# Side-chain replacements in an antibody against a TIGR02647 family protein

A phenylalanine on a helix of the target, a TIGR02647 family protein, offered an aromatic surface within a largely polar site. In the starting antibody Fv, two heavy-chain loops rested against it.

Target sequence: MSLTPELVAELEILALFNLDSSQEGLKIHQTAAPKAIAAAQRLFDKELITQNDGGYLTSLGRDAAQHVQTLLTILTVQETA

Starting antibody: VH: QVQLQESGPGLVKPSETLSLTCTVSGFSVGVGFWHWVRQAPGKGLEWLGVIYDGGQTDYNTPFTSRLTISVDTSKNQFSLKLSSVTAADTAVYYCARIHGGTIAHWGQGTLVTVSS VL: EIVLTQSPDFQSVTPKEKVTITCRASQSVYSSLHWYQQKPDQSPKLLIKHASTLQSGIPSRFSGSGSGTDFTLTINSLEAEDAATYYCQQNYGSSYTFGQGTKLEIK

Backbone model:
Amino acid sequence: MSLTPELVAELEILALFNLDSSQEGLKIHQTAAPKAIAAAQRLFDKELITQNDGGYLTSLGRDAAQHVQTLLTILTVQETA
Amino acid sequence: QVQLQESGPGLVKPSETLSLTCTVSGFSVGVGFWHWVRQAPGKGLEWLGVIYDGGQTDYNTPFTSRLTISVDTSKNQFSLKLSSVTAADTAVYYCARIHGGTIAHWGQGTLVTVSS
Amino acid sequence: EIVLTQSPDFQSVTPKEKVTITCRASQSVYSSLHWYQQKPDQSPKLLIKHASTLQSGIPSRFSGSGSGTDFTLTINSLEAEDAATYYCQQNYGSSYTFGQGTKLEIK
Repeated sequence: MSLTPELVAELEILALFNLDSSQEGLKIHQTAAPKAIAAAQRLFDKELITQNDGGYLTSLGRDAAQHVQTLLTILTVQETA
Repeated sequence: QVQLQESGPGLVKPSETLSLTCTVSGFSVGVGFWHWVRQAPGKGLEWLGVIYDGGQTDYNTPFTSRLTISVDTSKNQFSLKLSSVTAADTAVYYCARIHGGTIAHWGQGTLVTVSS
Repeated sequence: EIVLTQSPDFQSVTPKEKVTITCRASQSVYSSLHWYQQKPDQSPKLLIKHASTLQSGIPSRFSGSGSGTDFTLTINSLEAEDAATYYCQQNYGSSYTFGQGTKLEIK
């Protein structure tokens, strides 16, 4: 199993959410790269975010974003150490 | 399989509040996106609003001052309240759930008549 | 607000003929455009999702195409059971709207 460009774009969006606040949302503007706009649509289709241009994380979306951000933290620490 | 059933009074007096409940089975109402859509007799479908996981809502613009959608997780239900109704609010009201980015699960609909 | 305008509003069609229904959005909805069928006294039924993906259980005579602002529902070889009202629906961003509907009758 490999990370497709589509999955990478989805993970990148999930990594942008502020997990310390449930009041903070995200907006993917119409001027963003087309692949980011499409990735947001796919996250919405998967019920991970509330709107197909961002919005808030759902319960499942928050779990996914937490795993992505934890993984990125681990990988960044391992690369510098 | 998700099943949705509307319930509530079929007759509401003008200026009062229309109140409907959708009972959800086969899925937790605390997860997912839950919609209300209505259809006036002989007319097309009109989206009213949605409530998301976590309680955030989006309402169709004409209804923002009159519409409240809420969730009761203990009863596995979500509800619609539309205040200050007029005859123009006479319609069949559907509850629905989005899945895979589309509204694929619909209740059977319930007619609400606004009349003196 | 995104407005969806369907064409035609009404069409009477002979069985076995091809039917084309169009939906125009007032601004781009990308591929967030879906088609529903509604028969009298019934709830709407999803036919086509994401502009062109046929919903499971829907006959292959139905197809959808388009992206952005211009979308088409096609029914190849119309059947008597296809007499219904058809709606397009968009859900880009935080809004959900339906087209005004297209009523098909069989004659």

All structures were computer models, and all effects on binding were predicted from them rather than measured. Numbering is sequential along each chain, not by an antibody scheme. Each variant was made from, and compared with, the best design so far, called the parent.

1. The first variant had serine in place of heavy-chain Gly100, which grazed target Asp45 and Glu47, and isoleucine in place of light-chain Ser95, which had no lasting target contact. The pair was predicted to strengthen binding and was carried forward. Neither position gained contacts, and hydrogen bonds from heavy-chain His99 to target Glu47 and from the light-chain Gly93 backbone to target Asn52 disappeared. The contacts did not explain the gain.

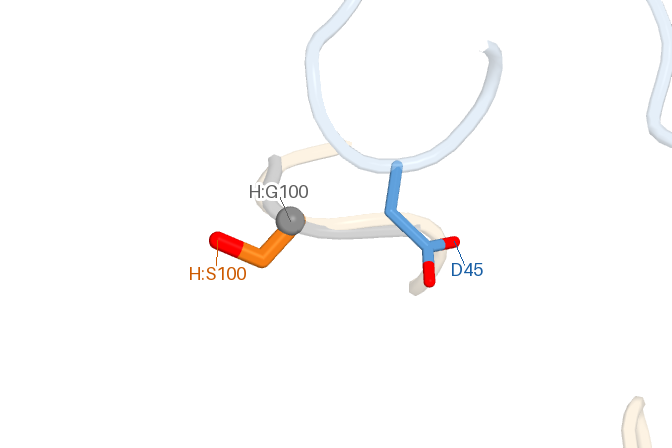
Serine (orange) in place of heavy-chain Gly100 (gray), beside target Asp45 (blue). Dashes in these pictures mark polar contacts in a single prediction; some don't hold up in repeat predictions, and the text doesn't count them.

2. Glutamate went in place of heavy-chain Asp58, which hydrogen-bonded to target Gln51, and lysine in place of heavy-chain Gly101, which brushed target Phe44 and Asp45. The modelled interaction got much weaker, and no reliable pose emerged. The longer acid may have misaligned the hydrogen bond, or lysine may have lacked room.

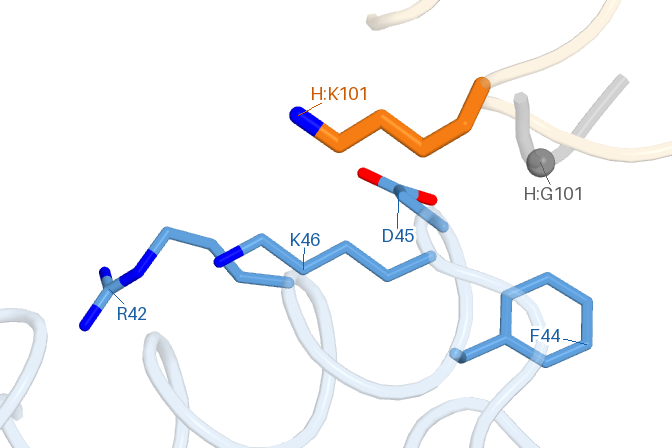
Lysine in place of heavy-chain Gly101, overlaid on the parent's pose near target Phe44 and Asp45.

3. Aspartate was put in place of both heavy-chain Gly101, at the edge of target Phe44 and Asp45, and light-chain His50, which hydrogen-bonded to that Asp45. Predicted binding weakened sharply. The complex could not be modelled with confidence, plausibly because the added acids repelled the target's aspartate.

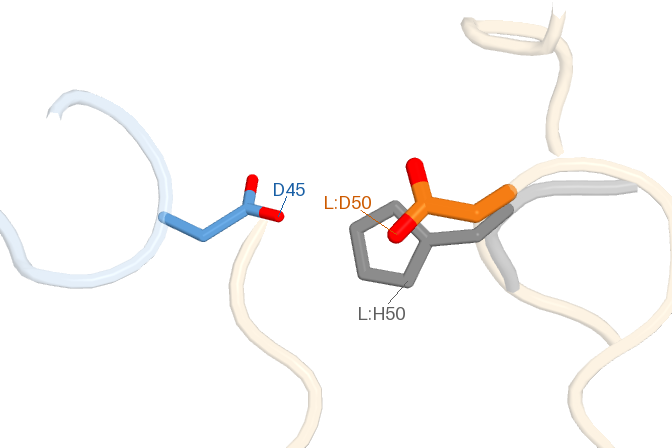
Aspartate in place of light-chain His50, overlaid on the parent's pose near target Asp45.

4. This variant carried tryptophan in place of heavy-chain Gln56, which lay against target Tyr56, and arginine in place of heavy-chain Ile98, which rested on target Phe44. It was predicted to weaken binding greatly and gave no dependable structure. Burying a charge at a hydrophobic contact could have been costly, as could tryptophan's bulk.

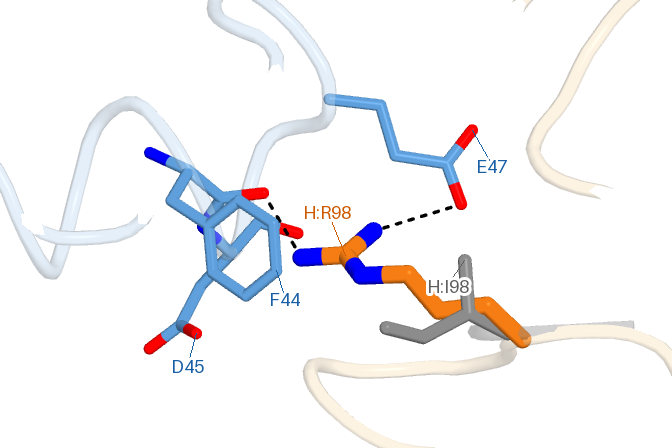
Arginine in place of heavy-chain Ile98, with target Phe44, Asp45 and Glu47.

5. Histidine in place of heavy-chain Ser100, which skimmed target Asp45 and Glu47, accompanied threonine in place of light-chain Asn91, whose backbone hydrogen-bonded to target Asn52. The modelled interaction became far weaker, its geometry uncertain. Histidine may have crowded the interface, or branched threonine may have shifted the bonding backbone.

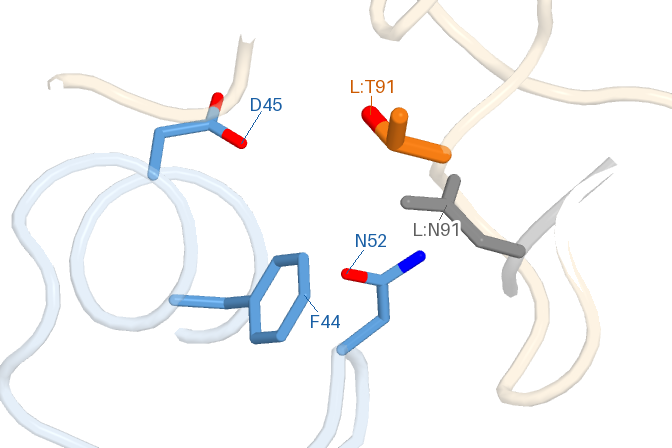
Threonine in place of light-chain Asn91, with target Phe44, Asp45 and Asn52.

6. The heavy chain received glutamine in place of Tyr52, which leaned on target Thr50, and methionine in place of Gln56, which met target Tyr56. Computed binding weakened greatly, with no convincing placement of the antibody. Losing the broad aromatic ring was a possible cause, though neither replacement was tested alone.

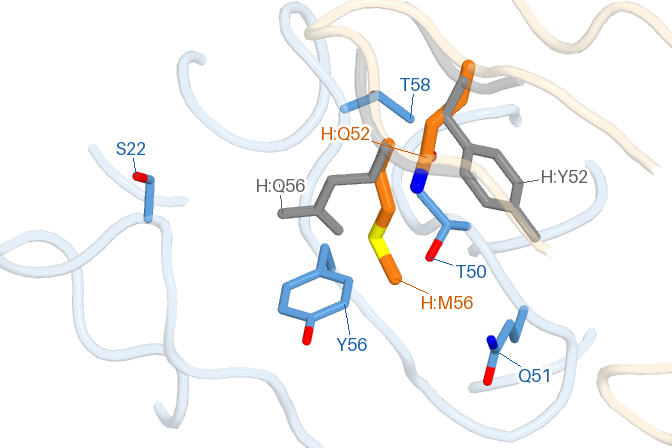
Glutamine and methionine in place of heavy-chain Tyr52 and Gln56, overlaid on the parent's pose near target Thr50 and Tyr56.

7. Glycine stood in place of heavy-chain Ile98, a partner of target Phe44, and asparagine in place of light-chain Ser31, which only just reached target Gln41. Together they were predicted to weaken binding severely. No trustworthy pose resulted, perhaps because glycine left the phenylalanine partly uncovered and loosened the loop.

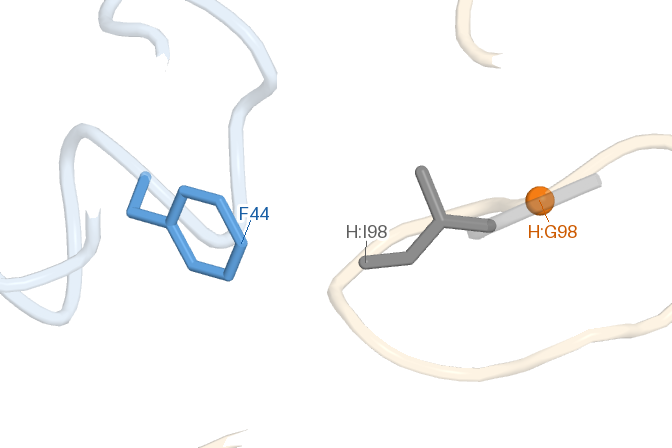
Glycine in place of heavy-chain Ile98, with target Phe44.

8. Next came glutamate in place of heavy-chain Gln56 and alanine in place of heavy-chain Ile98, which contacted target Tyr56 and Phe44, respectively. The modelled interaction got much weaker, and its arrangement was unresolved. Alanine was probably too short to cover the phenylalanine, although the new charge could also have contributed.

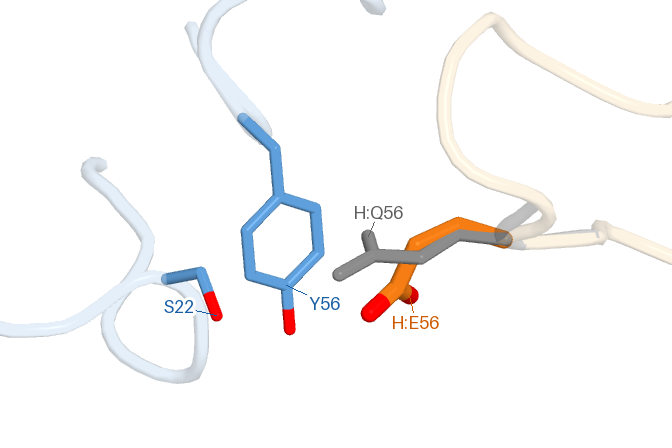
Glutamate in place of heavy-chain Gln56, overlaid on the parent's pose near target Ser22 and Tyr56.

9. A single replacement put isoleucine in place of heavy-chain Gly54, which had no consistent contact with the target. It was predicted to strengthen binding greatly, and this variant became the parent. The isoleucine settled against target Thr58, probably burying nonpolar surface that glycine could not reach. Although polar, threonine has a methyl group suited to such packing.

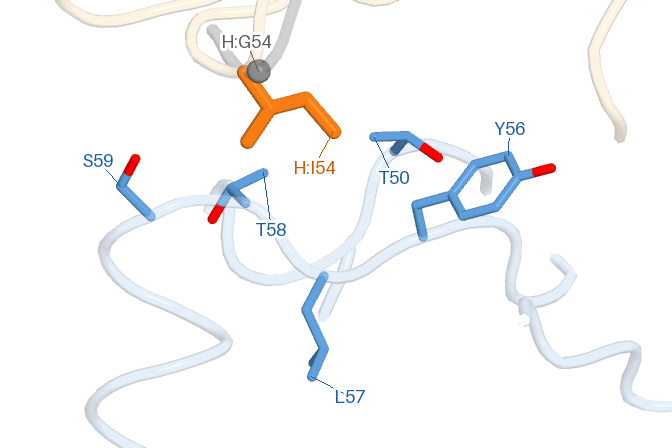
Isoleucine in place of heavy-chain Gly54, with target Thr50, Thr58 and Ser59.

10. Leucine in place of heavy-chain Tyr52 was paired with asparagine in place of heavy-chain Arg97. The tyrosine had pressed against target Thr50 and hydrogen-bonded to its backbone, while the arginine had formed a salt bridge with target Glu47. Predicted binding became far weaker, without a reliable pose. Leucine lacks the hydroxyl and asparagine the charge, so either loss may have mattered.

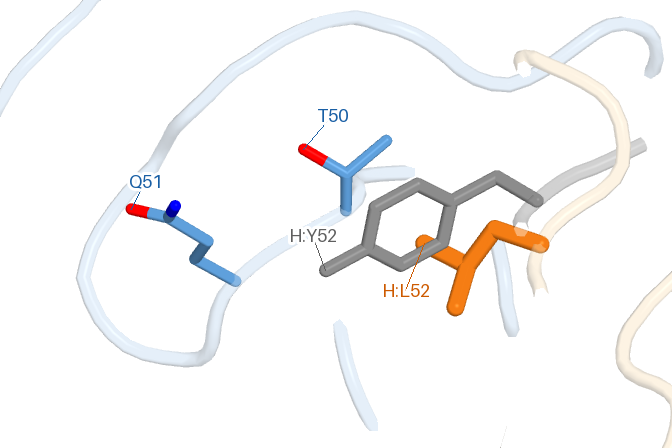
Leucine in place of heavy-chain Tyr52, with target Thr50 and Gln51.

11. Alanine went in place of heavy-chain Asp53, which touched target Thr58 and hydrogen-bonded to the backbone and side chain of target Ser59. This alone was predicted to weaken binding greatly. No credible complex remained, suggesting that the carboxylate's hydrogen bonds had anchored the loop.

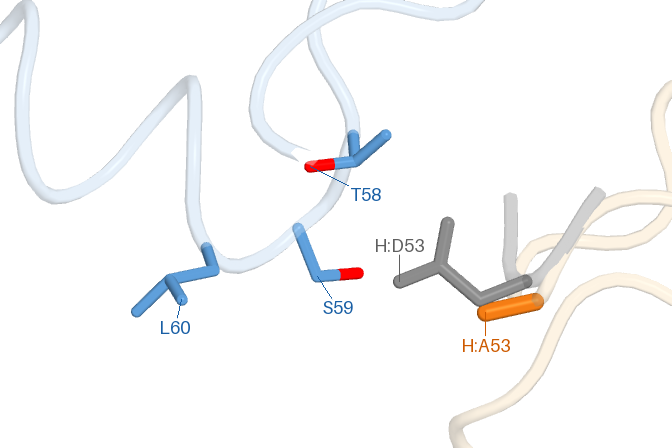
Alanine in place of heavy-chain Asp53, overlaid on the parent's pose near target Thr58, Ser59 and Leu60.

12. The heavy chain took glycine in place of Ile54, which sat against target Thr58, and lysine in place of Ser100, which grazed target Asp45 and Glu47. A much weaker modelled interaction followed. The Thr58 contact vanished, lysine hardly engaged the acids, and heavy-chain Phe33 came away from target Glu47. Undoing the gain of variant 9 probably accounted for much of the loss.

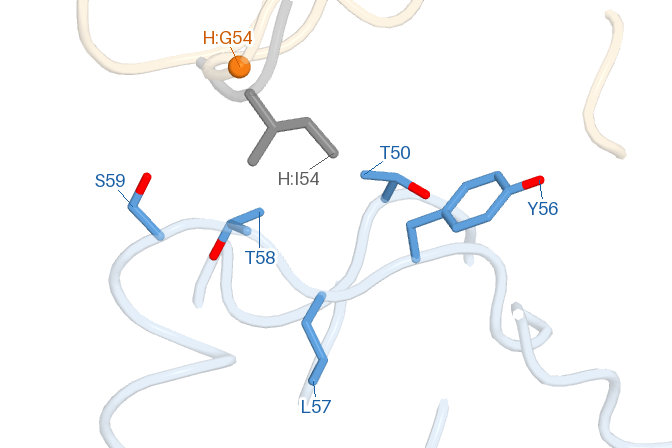
Glycine in place of heavy-chain Ile54, with target Thr50, Thr58 and Ser59.

13. Serine was put in place of heavy-chain Gln56, which lay on target Tyr56, and asparagine in place of light-chain Gly93, which brushed target Gln51, Asn52 and Asp53. Predicted binding weakened. Serine made no lasting contact, and asparagine only skimmed target Asp53. Serine was probably too short to reach the tyrosine, though its effect was not isolated.

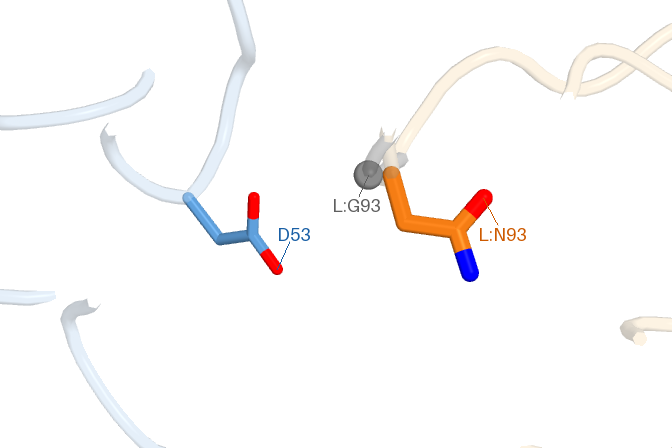
Asparagine in place of light-chain Gly93, with target Asp53.

14. Leucine went in place of both heavy-chain Ile98, which rested on target Phe44, and heavy-chain Gly101, which lightly touched target Phe44 and Asp45. The modelled interaction got far weaker and had no well-defined pose. Either the altered branching at position 98 or the added bulk at 101 could have disturbed the fit.

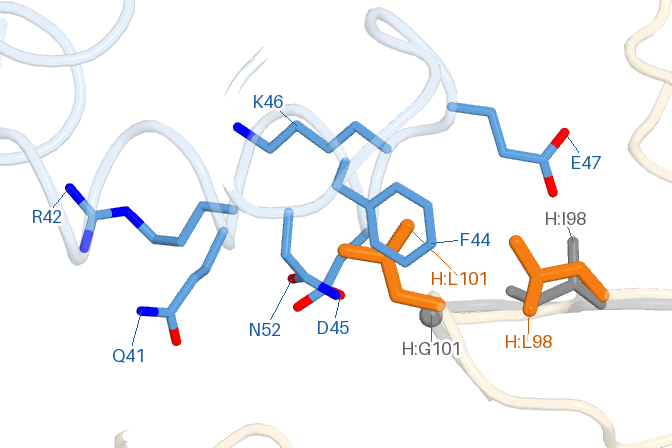
Leucines in place of heavy-chain Ile98 and Gly101, overlaid on the parent's pose near target Phe44 and Asp45.

15. Leucine in place of heavy-chain Ile98, against target Phe44, was combined with glycine in place of heavy-chain Ser100, at the fringe of target Asp45 and Glu47. Predicted binding strengthened, making this the parent. Both positions kept their contacts. Heavy-chain His99 and light-chain His50 gained hydrogen bonds to target Glu47 and Asp45, respectively, while heavy-chain Arg97 lost its salt bridge to that Glu47. The loop may have settled more favorably. Since leucine was tolerated at 98 here, heavy-chain Leu101 was the likelier problem in variant 14.

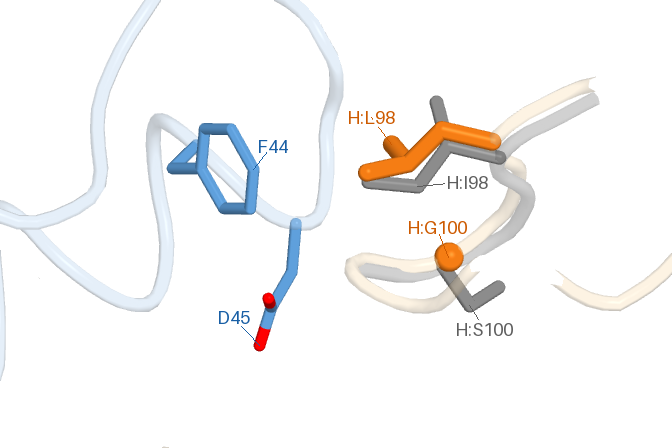
Leucine and glycine in place of heavy-chain Ile98 and Ser100, with target Phe44 and Asp45.

16. Isoleucine stood in place of heavy-chain Asp53, which hydrogen-bonded to target Ser59 and its backbone. The replacement was predicted to weaken binding sharply, leaving the pose uncertain. As with alanine, the likely cause was the missing hydrogen bonds, for which nonpolar bulk apparently could not compensate.

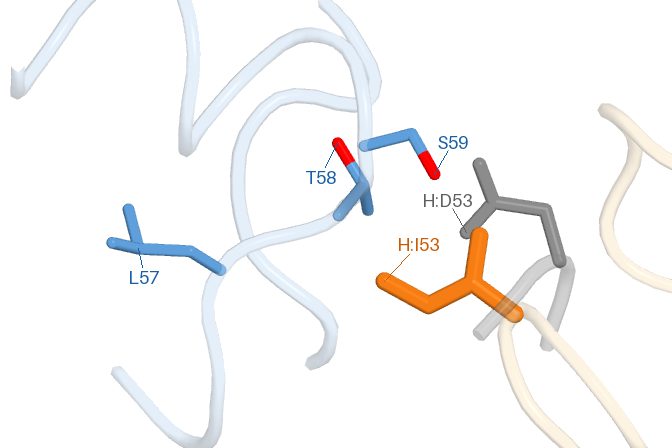
Isoleucine in place of heavy-chain Asp53, overlaid on the parent's pose near target Leu57, Thr58 and Ser59.

Variant 15 was the best overall, with far stronger predicted binding than the start. It differed by heavy-chain Ile54 and Leu98 and light-chain Ile95, as heavy-chain position 100 had returned to glycine.

Final antibody: VH: QVQLQESGPGLVKPSETLSLTCTVSGFSVGVGFWHWVRQAPGKGLEWLGVIYDIGQTDYNTPFTSRLTISVDTSKNQFSLKLSSVTAADTAVYYCARLHGGTIAHWGQGTLVTVSS VL: EIVLTQSPDFQSVTPKEKVTITCRASQSVYSSLHWYQQKPDQSPKLLIKHASTLQSGIPSRFSGSGSGTDFTLTINSLEAEDAATYYCQQNYGSIYTFGQGTKLEIK

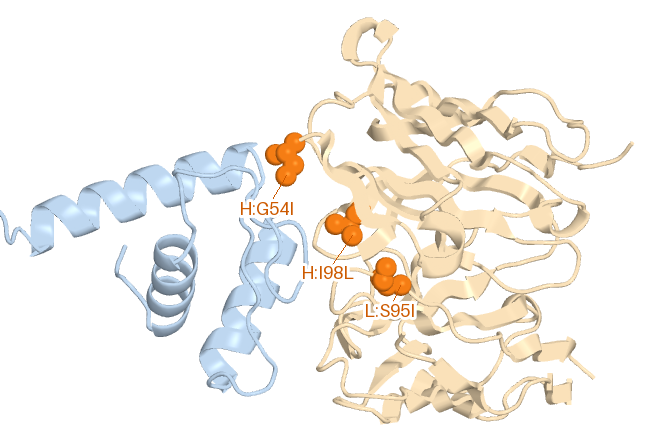
The final complex, with the target pale blue, the antibody pale orange and side chains differing from the start as orange spheres.

The predictions favored hydrophobic packing framed by hydrogen bonds. In the heavy chain, that meant leucine or isoleucine at 98, with Phe33, against target Phe44, isoleucine at 54 against target Thr58, and aspartate at 53 bonding to target Ser59. The last two had the clearest support, coming from single replacements. Paired replacements more tentatively favored keeping heavy-chain Tyr52, Gln56 and Asp58 against target Thr50, Tyr56 and Gln51. Heavy-chain His99 and light-chain His50 supplied hydrogen bonds to the target's acids, while light-chain Asn91 and Tyr92 met target Asn52.

The predictions disfavored nonpolar residues at heavy-chain 53. Less certainly, they argued against tiny or charged residues at heavy-chain 98, large ones at 100, departures from glycine at 101, and added acids facing target Asp45.